The target is a TetR family transcriptional regulator from Actinomycetes, possibly a single domain of the protein.

Target sequence: MRETSEDAPAASRAPDRARYSNGERRREQIIEAAVEIFAEQGYTATSLRAIAERAGTSHVSLKHHFGTKEAIFQRVLEHRFALDRVARQQSIPGAGILEIAGMMMRRNMESPELLQLDATLTAEAIAPEHPAHDYILRTQEDFVAEVAPTLAHEQKAGRIRAELDPTVVARQLNGLIQGIQVQWLYNRKLDMELHVRTFLELLRP

The binding site was largely helical, running across target residues E28 to V35, R75 to A87 and E99 to L114, with loops at A18 to Y20 and Q90 to G94. The starting design was a 75-residue minibinder.

Starting sequence: NEEEKKHKKVYKKFLKEFKELLKEENPSPYDAKDYFLIFKSNIKDYARIKNVDPDLTKKYKKKLKKIYKDYLKKN

This is the structural model for those sequences.
Amino acid sequence: MRETSEDAPAASRAPDRARYSNGERRREQIIEAAVEIFAEQGYTATSLRAIAERAGTSHVSLKHHFGTKEAIFQRVLEHRFALDRVARQQSIPGAGILEIAGMMMRRNMESPELLQLDATLTAEAIAPEHPAHDYILRTQEDFVAEVAPTLAHEQKAGRIRAELDPTVVARQLNGLIQGIQVQWLYNRKLDMELHVRTFLELLRP
Amino acid sequence: NEEEKKHKKVYKKFLKEFKELLKEENPSPYDAKDYFLIFKSNIKDYARIKNVDPDLTKKYKKKLKKIYKDYLKKN
């Protein structure tokens, strides 16, 4: 790689970044195209040729970079998983469930293509042999595992009725969010945050 | 003022965490774009929740964008 003089005329940085310039740009185009097509029609119906066409590249070039549709798909899943992890790490300290849900809804509305991908894969990957099956299951269970403690804290603080089972409520909230997001994909005028907030307000003592 | 200092501290923490994420993971431009959007959204949400001065928020959103653009130039 390289070293750049920051106080003088710019110089190249590190050698590994040269490899990034062209090959990585082609891989990004392929990944972006794959996300679009998988969101539109799912994994099973998508061909390598369809991805290559959308990406503006040849079938040969696509196979050179990834080899298989499954490899492209795994990279898409890796990206999606990383986004969830990063988002969880960036929570506002002390935020209650209302604030957390609102932040999630607003962030998700900024990425409708990713929401569509999630909805399409959730339905398609019910079959255990689907390459996203374990990813979808993990995503659902991670949601419940992370939200249930937040709900329990709200109960101890007197903001949510004490008799509710926080794990059950977390699963209900997950189902509501997934369902309202699908409806929003059909009608972008829906106020997803309002619907989620109103549900959470029903839980007050 | 004391409230503004608190908000600046939180914004600086977001910027630091974004820099650390970029350094530690060395993400592709595709991943880095979405990481940037998450951090931008977090700044916007914090400002909304805490009713932060729009000028302060705008300043730190610009700083976040500069970190992102500088990363893209290096990579």

Nothing here was measured: all structures and effects on binding are computational predictions. Each candidate was built from and compared with the baseline, the best design up to that point.

## Candidate 1: position 21

L to H at position 21 was predicted to impair binding severely. In the binder's first helix, L21 had rested against target V86, which the more polar histidine only grazed. Binder E25 also lost its salt bridge to target R85, suggesting that this hydrophobic contact helped seat the helix.

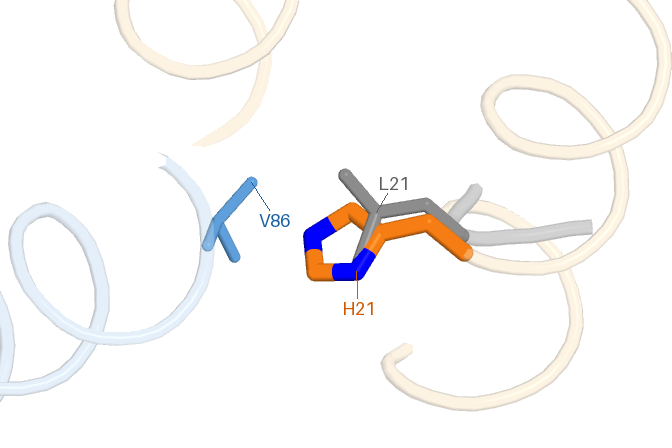
L to H at position 21 near target V86, with the old side chain gray, the new one orange and target residues blue. Each close-up shows one of several predicted models, with close polar atoms joined by dashes; only those that persist from model to model count as bonds in the text.

## Candidate 2: position 30

With Y to W at position 30, predicted binding was improved. Near the start of the binder's second helix, tyrosine had lain against target E28, I31, E32 and H79. Tryptophan gave up E32 but kept the others and reached V35, R75 and V76, so its larger ring probably covered this partly hydrophobic patch better. W30 was carried forward.

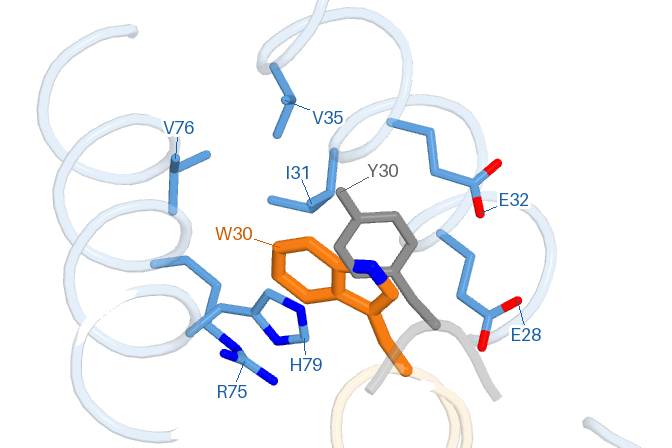
Y to W at position 30, with target E28, I31, E32, V35, R75, V76 and H79.

## Candidate 3: positions 30 and 42

W to Y at position 30, together with N to Y at position 42, underperformed badly in silico. The pair removed the tryptophan and added bulk midway along the second helix, where N42 had skimmed target Q90, I92 and M103. No reliable binding pose emerged. Since the starting design had docked with Y30, that reversal alone seemed unlikely to explain the result.

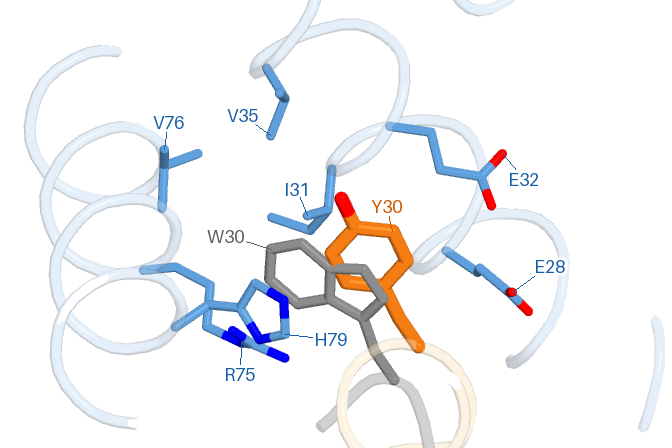
W to Y at position 30, with target E28, I31, E32, V35, R75, V76 and H79.

## Candidate 4: positions 42 and 46

N to D at position 42 and Y to D at position 46 gave what was expected to be a much weaker binder. Binder Y46 had leaned on target I92, and placing acidic groups near that hydrophobic side chain may have been costly. The binder could not be placed with confidence, and the mutations' effects could not be separated.

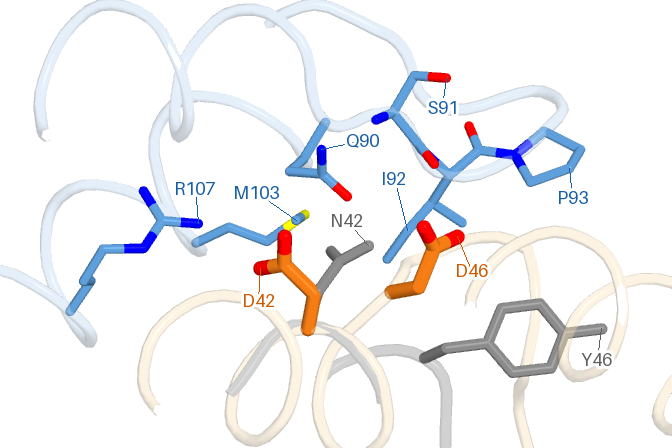
N to D at position 42 and Y to D at position 46, overlaid on the earlier pose with target Q90, I92, P93 and M103.

## Candidate 5: positions 45 and 75

D to A at position 45 and N to Q at position 75 were together predicted to stabilize the complex. Alanine gave up the aspartate's salt bridge to target R106 but stayed against M103. At the binder's C-terminus, a glancing contact moved from target E24 to R19. Binder N42, Y46 and I49 gained packing with target I92, P93 and A95, respectively.

A small, helix-favoring alanine may have let the second helix settle closer, although neither mutation was tested alone. Both entered the baseline.

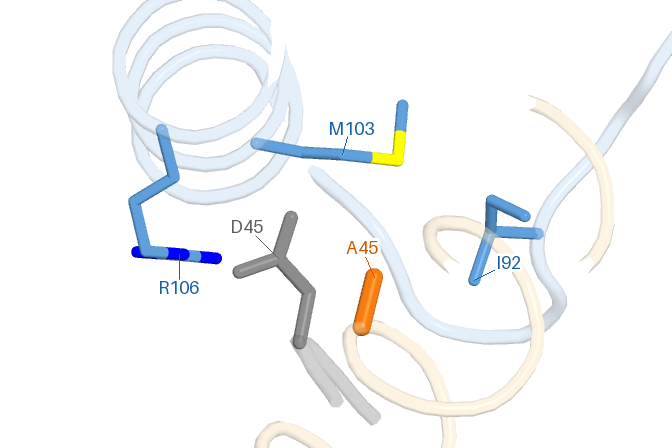
D to A at position 45, with target I92, M103 and R106.

## Candidate 6: positions 21 and 50

Predicted binding was sharply reduced by L to V at position 21 combined with K to N at position 50. Binder L21 had packed against target V86, while K50, in the second helix, had only brushed P93 and G94. The candidate had no dependable pose. Valine may have been too short to replace leucine, but the asparagine could also have contributed.

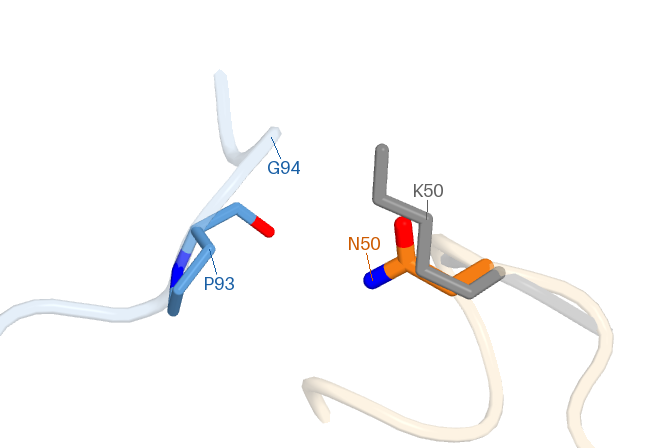
K to N at position 50, overlaid on the earlier pose with target P93 and G94.

## Candidate 7: positions 42 and 73

N to Y at position 42 with K to D at position 73 underperformed in silico. Tyrosine traded the asparagine's hydrogen bond to target Q90 for bonds to the backbone of V86 and A87, and added packing on M103. In the binder's third helix, aspartate removed a like-charge pairing with target R19, along with most of that contact. Binder R48 lost a salt bridge to target E193. These mixed changes offered no clear explanation.

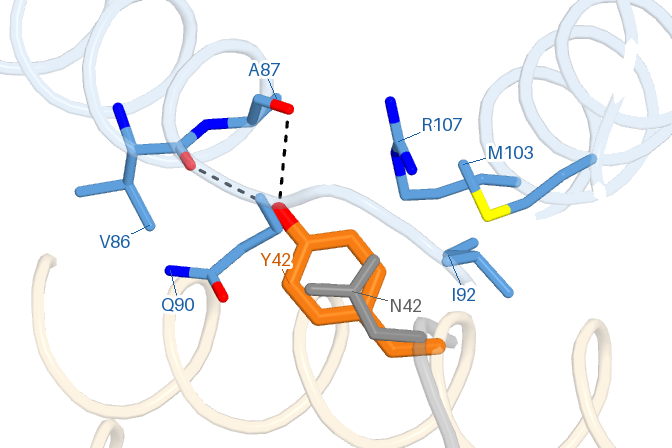
N to Y at position 42, with target V86, A87, Q90, I92, M103 and R107.

## Candidate 8: positions 40 and 49

K to L at position 40 plus I to A at position 49 was predicted to destabilize the complex greatly. Neither residue at binder position 40 touched the target consistently. I49, however, had packed against target G94, A95 and E99, and alanine only grazed E99. The binder shifted, and its N42 lost the hydrogen bond to target Q90. Shortening I49 was the likelier cause, though it was not isolated.

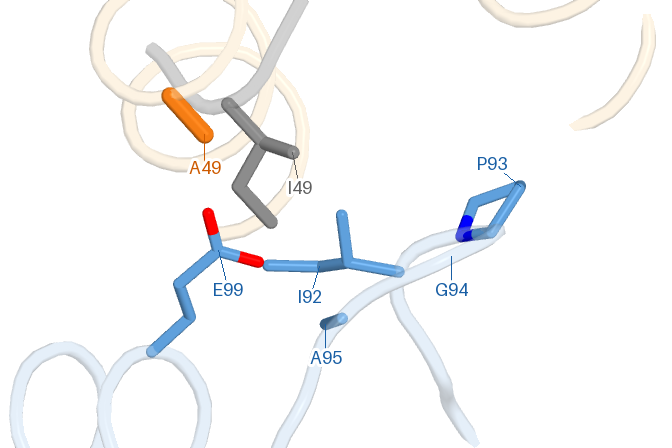
I to A at position 49, with target I92, P93, G94, A95 and E99.

## Candidate 9: position 42

N to T at position 42 outperformed the baseline in silico. Threonine kept the hydrogen bond and packing with target Q90 but let go of I92. The pose adjusted: binder I38 reached Q90, I49 exchanged target A95 for I92, and K50 hydrogen-bonded to the backbone of target P93. A compact polar side chain apparently allowed a better fit along this loop, even though binder R48 lost its bridge to target E193. T42 was retained.

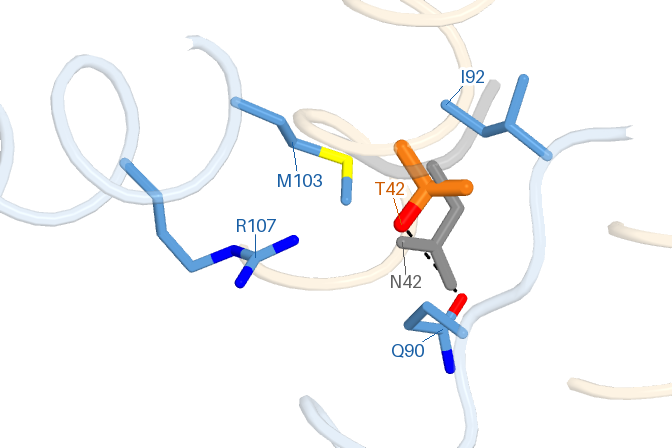
N to T at position 42, with target Q90, I92, M103 and R107.

## Candidate 10: position 25

E to R at position 25 was expected to make a weaker binder. The glutamate, in the first helix, had formed a salt bridge with target R85. Arginine put a positive charge there instead, plausibly turning attraction into repulsion.

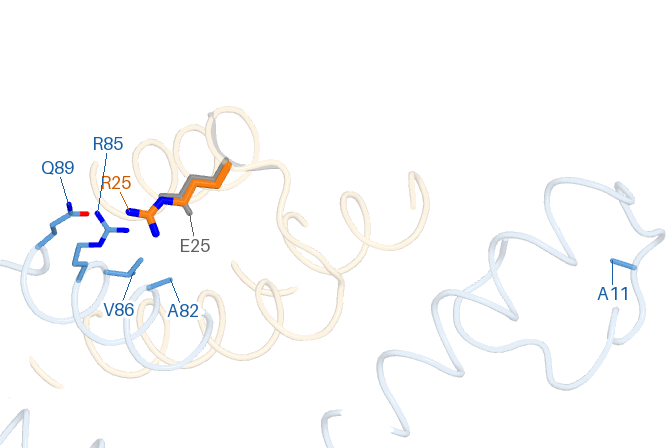
E to R at position 25, with target A82, R85, V86 and Q89.

## Candidate 11: position 14

F to S at position 14 left predicted binding essentially unchanged. The first-helix phenylalanine had only brushed target S91, and serine made no lasting contact. Although the pose moved, there was apparently little to lose here. The baseline kept F14.

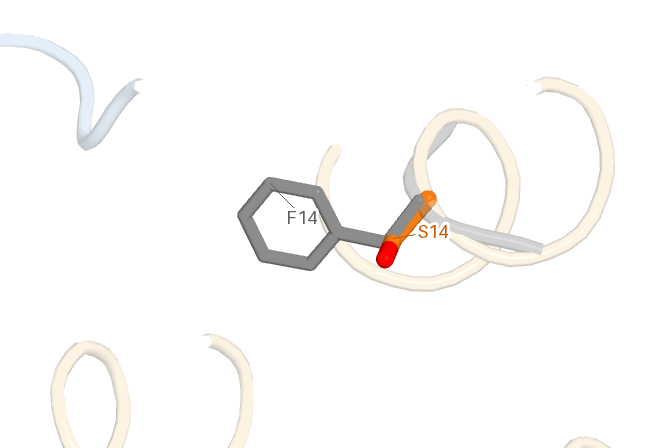
F to S at position 14, with the old binder overlaid on the new pose and no target residue close enough to draw.

## Candidate 12: position 26

After N to K at position 26, predicted binding was about the same. Neither side chain engaged the target steadily from this loop between the binder's first two helices, which probably explained the tolerance despite a shift in pose. The mutation was not kept.

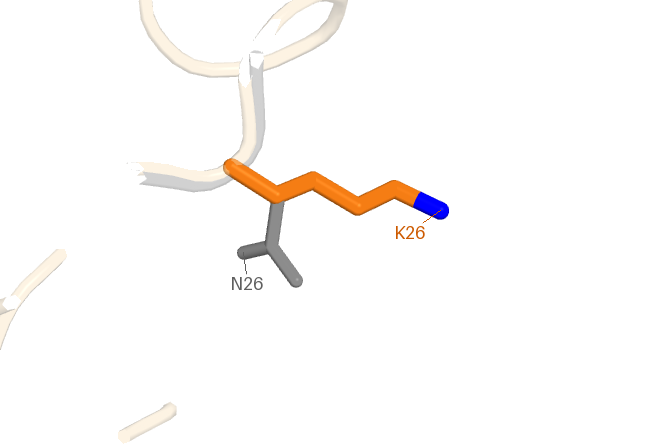
N to K at position 26, with the old binder overlaid on the new pose and no target residue within drawing range.

## Candidate 13: position 31

D to S at position 31 was predicted to impair binding substantially. Early in the second helix, aspartate had formed a salt bridge with target R75 while packing against and hydrogen-bonding to H79. Serine preserved only the hydrogen bond. As the pose shifted, binder S28 lost its bond to R75, and W30 left R75 and V76. The negative charge thus appeared to organize the surrounding contacts.

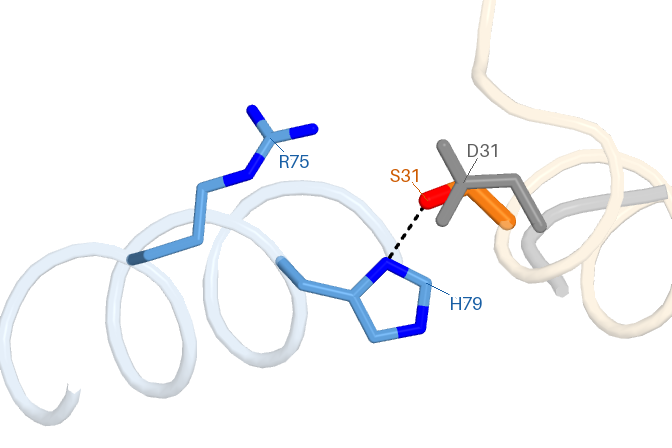
D to S at position 31, with target R75 and H79.

## Candidate 14: positions 34 and 42

D to R at position 34 alongside T to V at position 42 was expected to yield a far weaker binder. In the second helix, D34 had hydrogen-bonded to target H79 and packed against H79 and L83. Arginine kept L83 and bridged to target E113, but lost H79. Valine, lacking a hydroxyl, lost the hydrogen bond to target Q90. The binder moved, and its W30 slid off target I31 and R75. Either lost bond could have mattered.

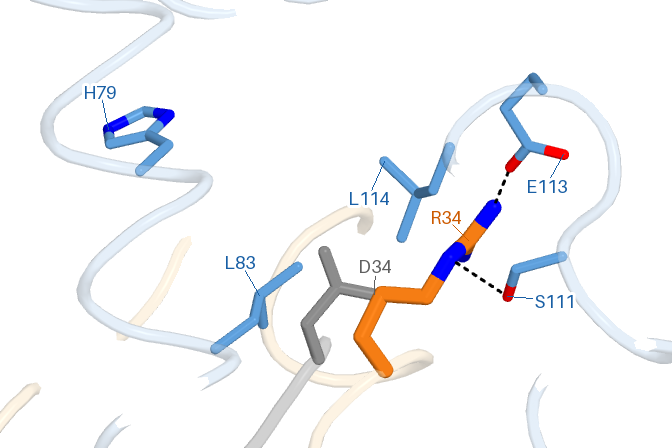
D to R at position 34, with target H79, L83, E113 and L114.

## Candidate 15: position 48

R to N at position 48 performed on a par with the baseline in silico. The second-helix arginine had packed against the like-charged target R106, which asparagine scarcely reached. Relief of repulsion may have offset the lost packing and the hydrogen bonds lost by binder W30 and K50. R48 stayed.

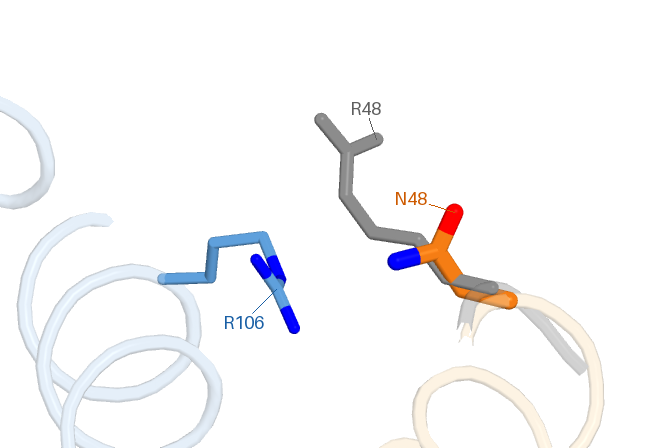
R to N at position 48, with target R106.

## Candidate 16: position 34

D to L at position 34 was predicted to destabilize the complex markedly. Leucine retained the packing on target L83 but lost the hydrogen bond and packing with H79. The pose shifted, and binder S28 and W30 both left target R75. Arginine had disrupted the same contacts in candidate 14, suggesting that the short aspartate's bond to H79 held this end in register.

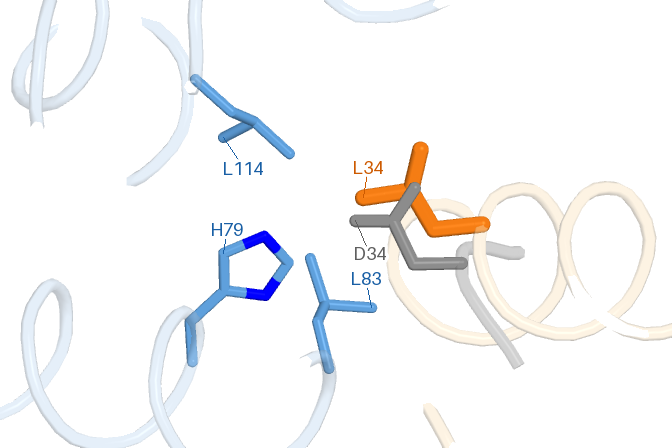
D to L at position 34, with target H79, L83 and L114.

## Final design

Candidate 9 was the best design overall. It carried Y to W at position 30, N to T at position 42, D to A at position 45 and N to Q at position 75. It had a confidently modelled interface and was expected to be a much stronger binder than the starting design.

Final sequence: NEEEKKHKKVYKKFLKEFKELLKEENPSPWDAKDYFLIFKSTIKAYARIKNVDPDLTKKYKKKLKKIYKDYLKKQ

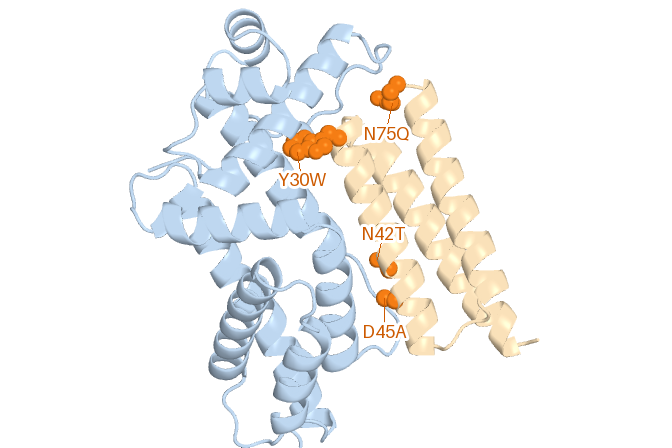
The final complex, with the target pale blue, the binder pale orange and side chains that differ from the start as orange spheres.

The predictions favored an interface carried mainly by the binder's second helix. One end called for a large aromatic at position 30, against target I31, V35 and V76, with aspartates at 31 and 34 engaging target R75 and H79. Binder Y35 and I38 covered target L83 and V86, though neither was varied. Farther along, a compact hydrogen-bonding threonine at 42 suited target Q90. Less certainly, since they were changed only in pairs, a small residue at 45 suited target M103, and bulky hydrophobic residues at 46 and 49 suited the region around I92.

In the first helix, the predictions favored leucine at 21 against target V86 and an acid at 25 opposite R85, while binder positions 14, 26 and 48 tolerated the substitutions tried. The changes to avoid were histidine at 21, a positive charge at 25, and loss of the aspartate at 31 or 34.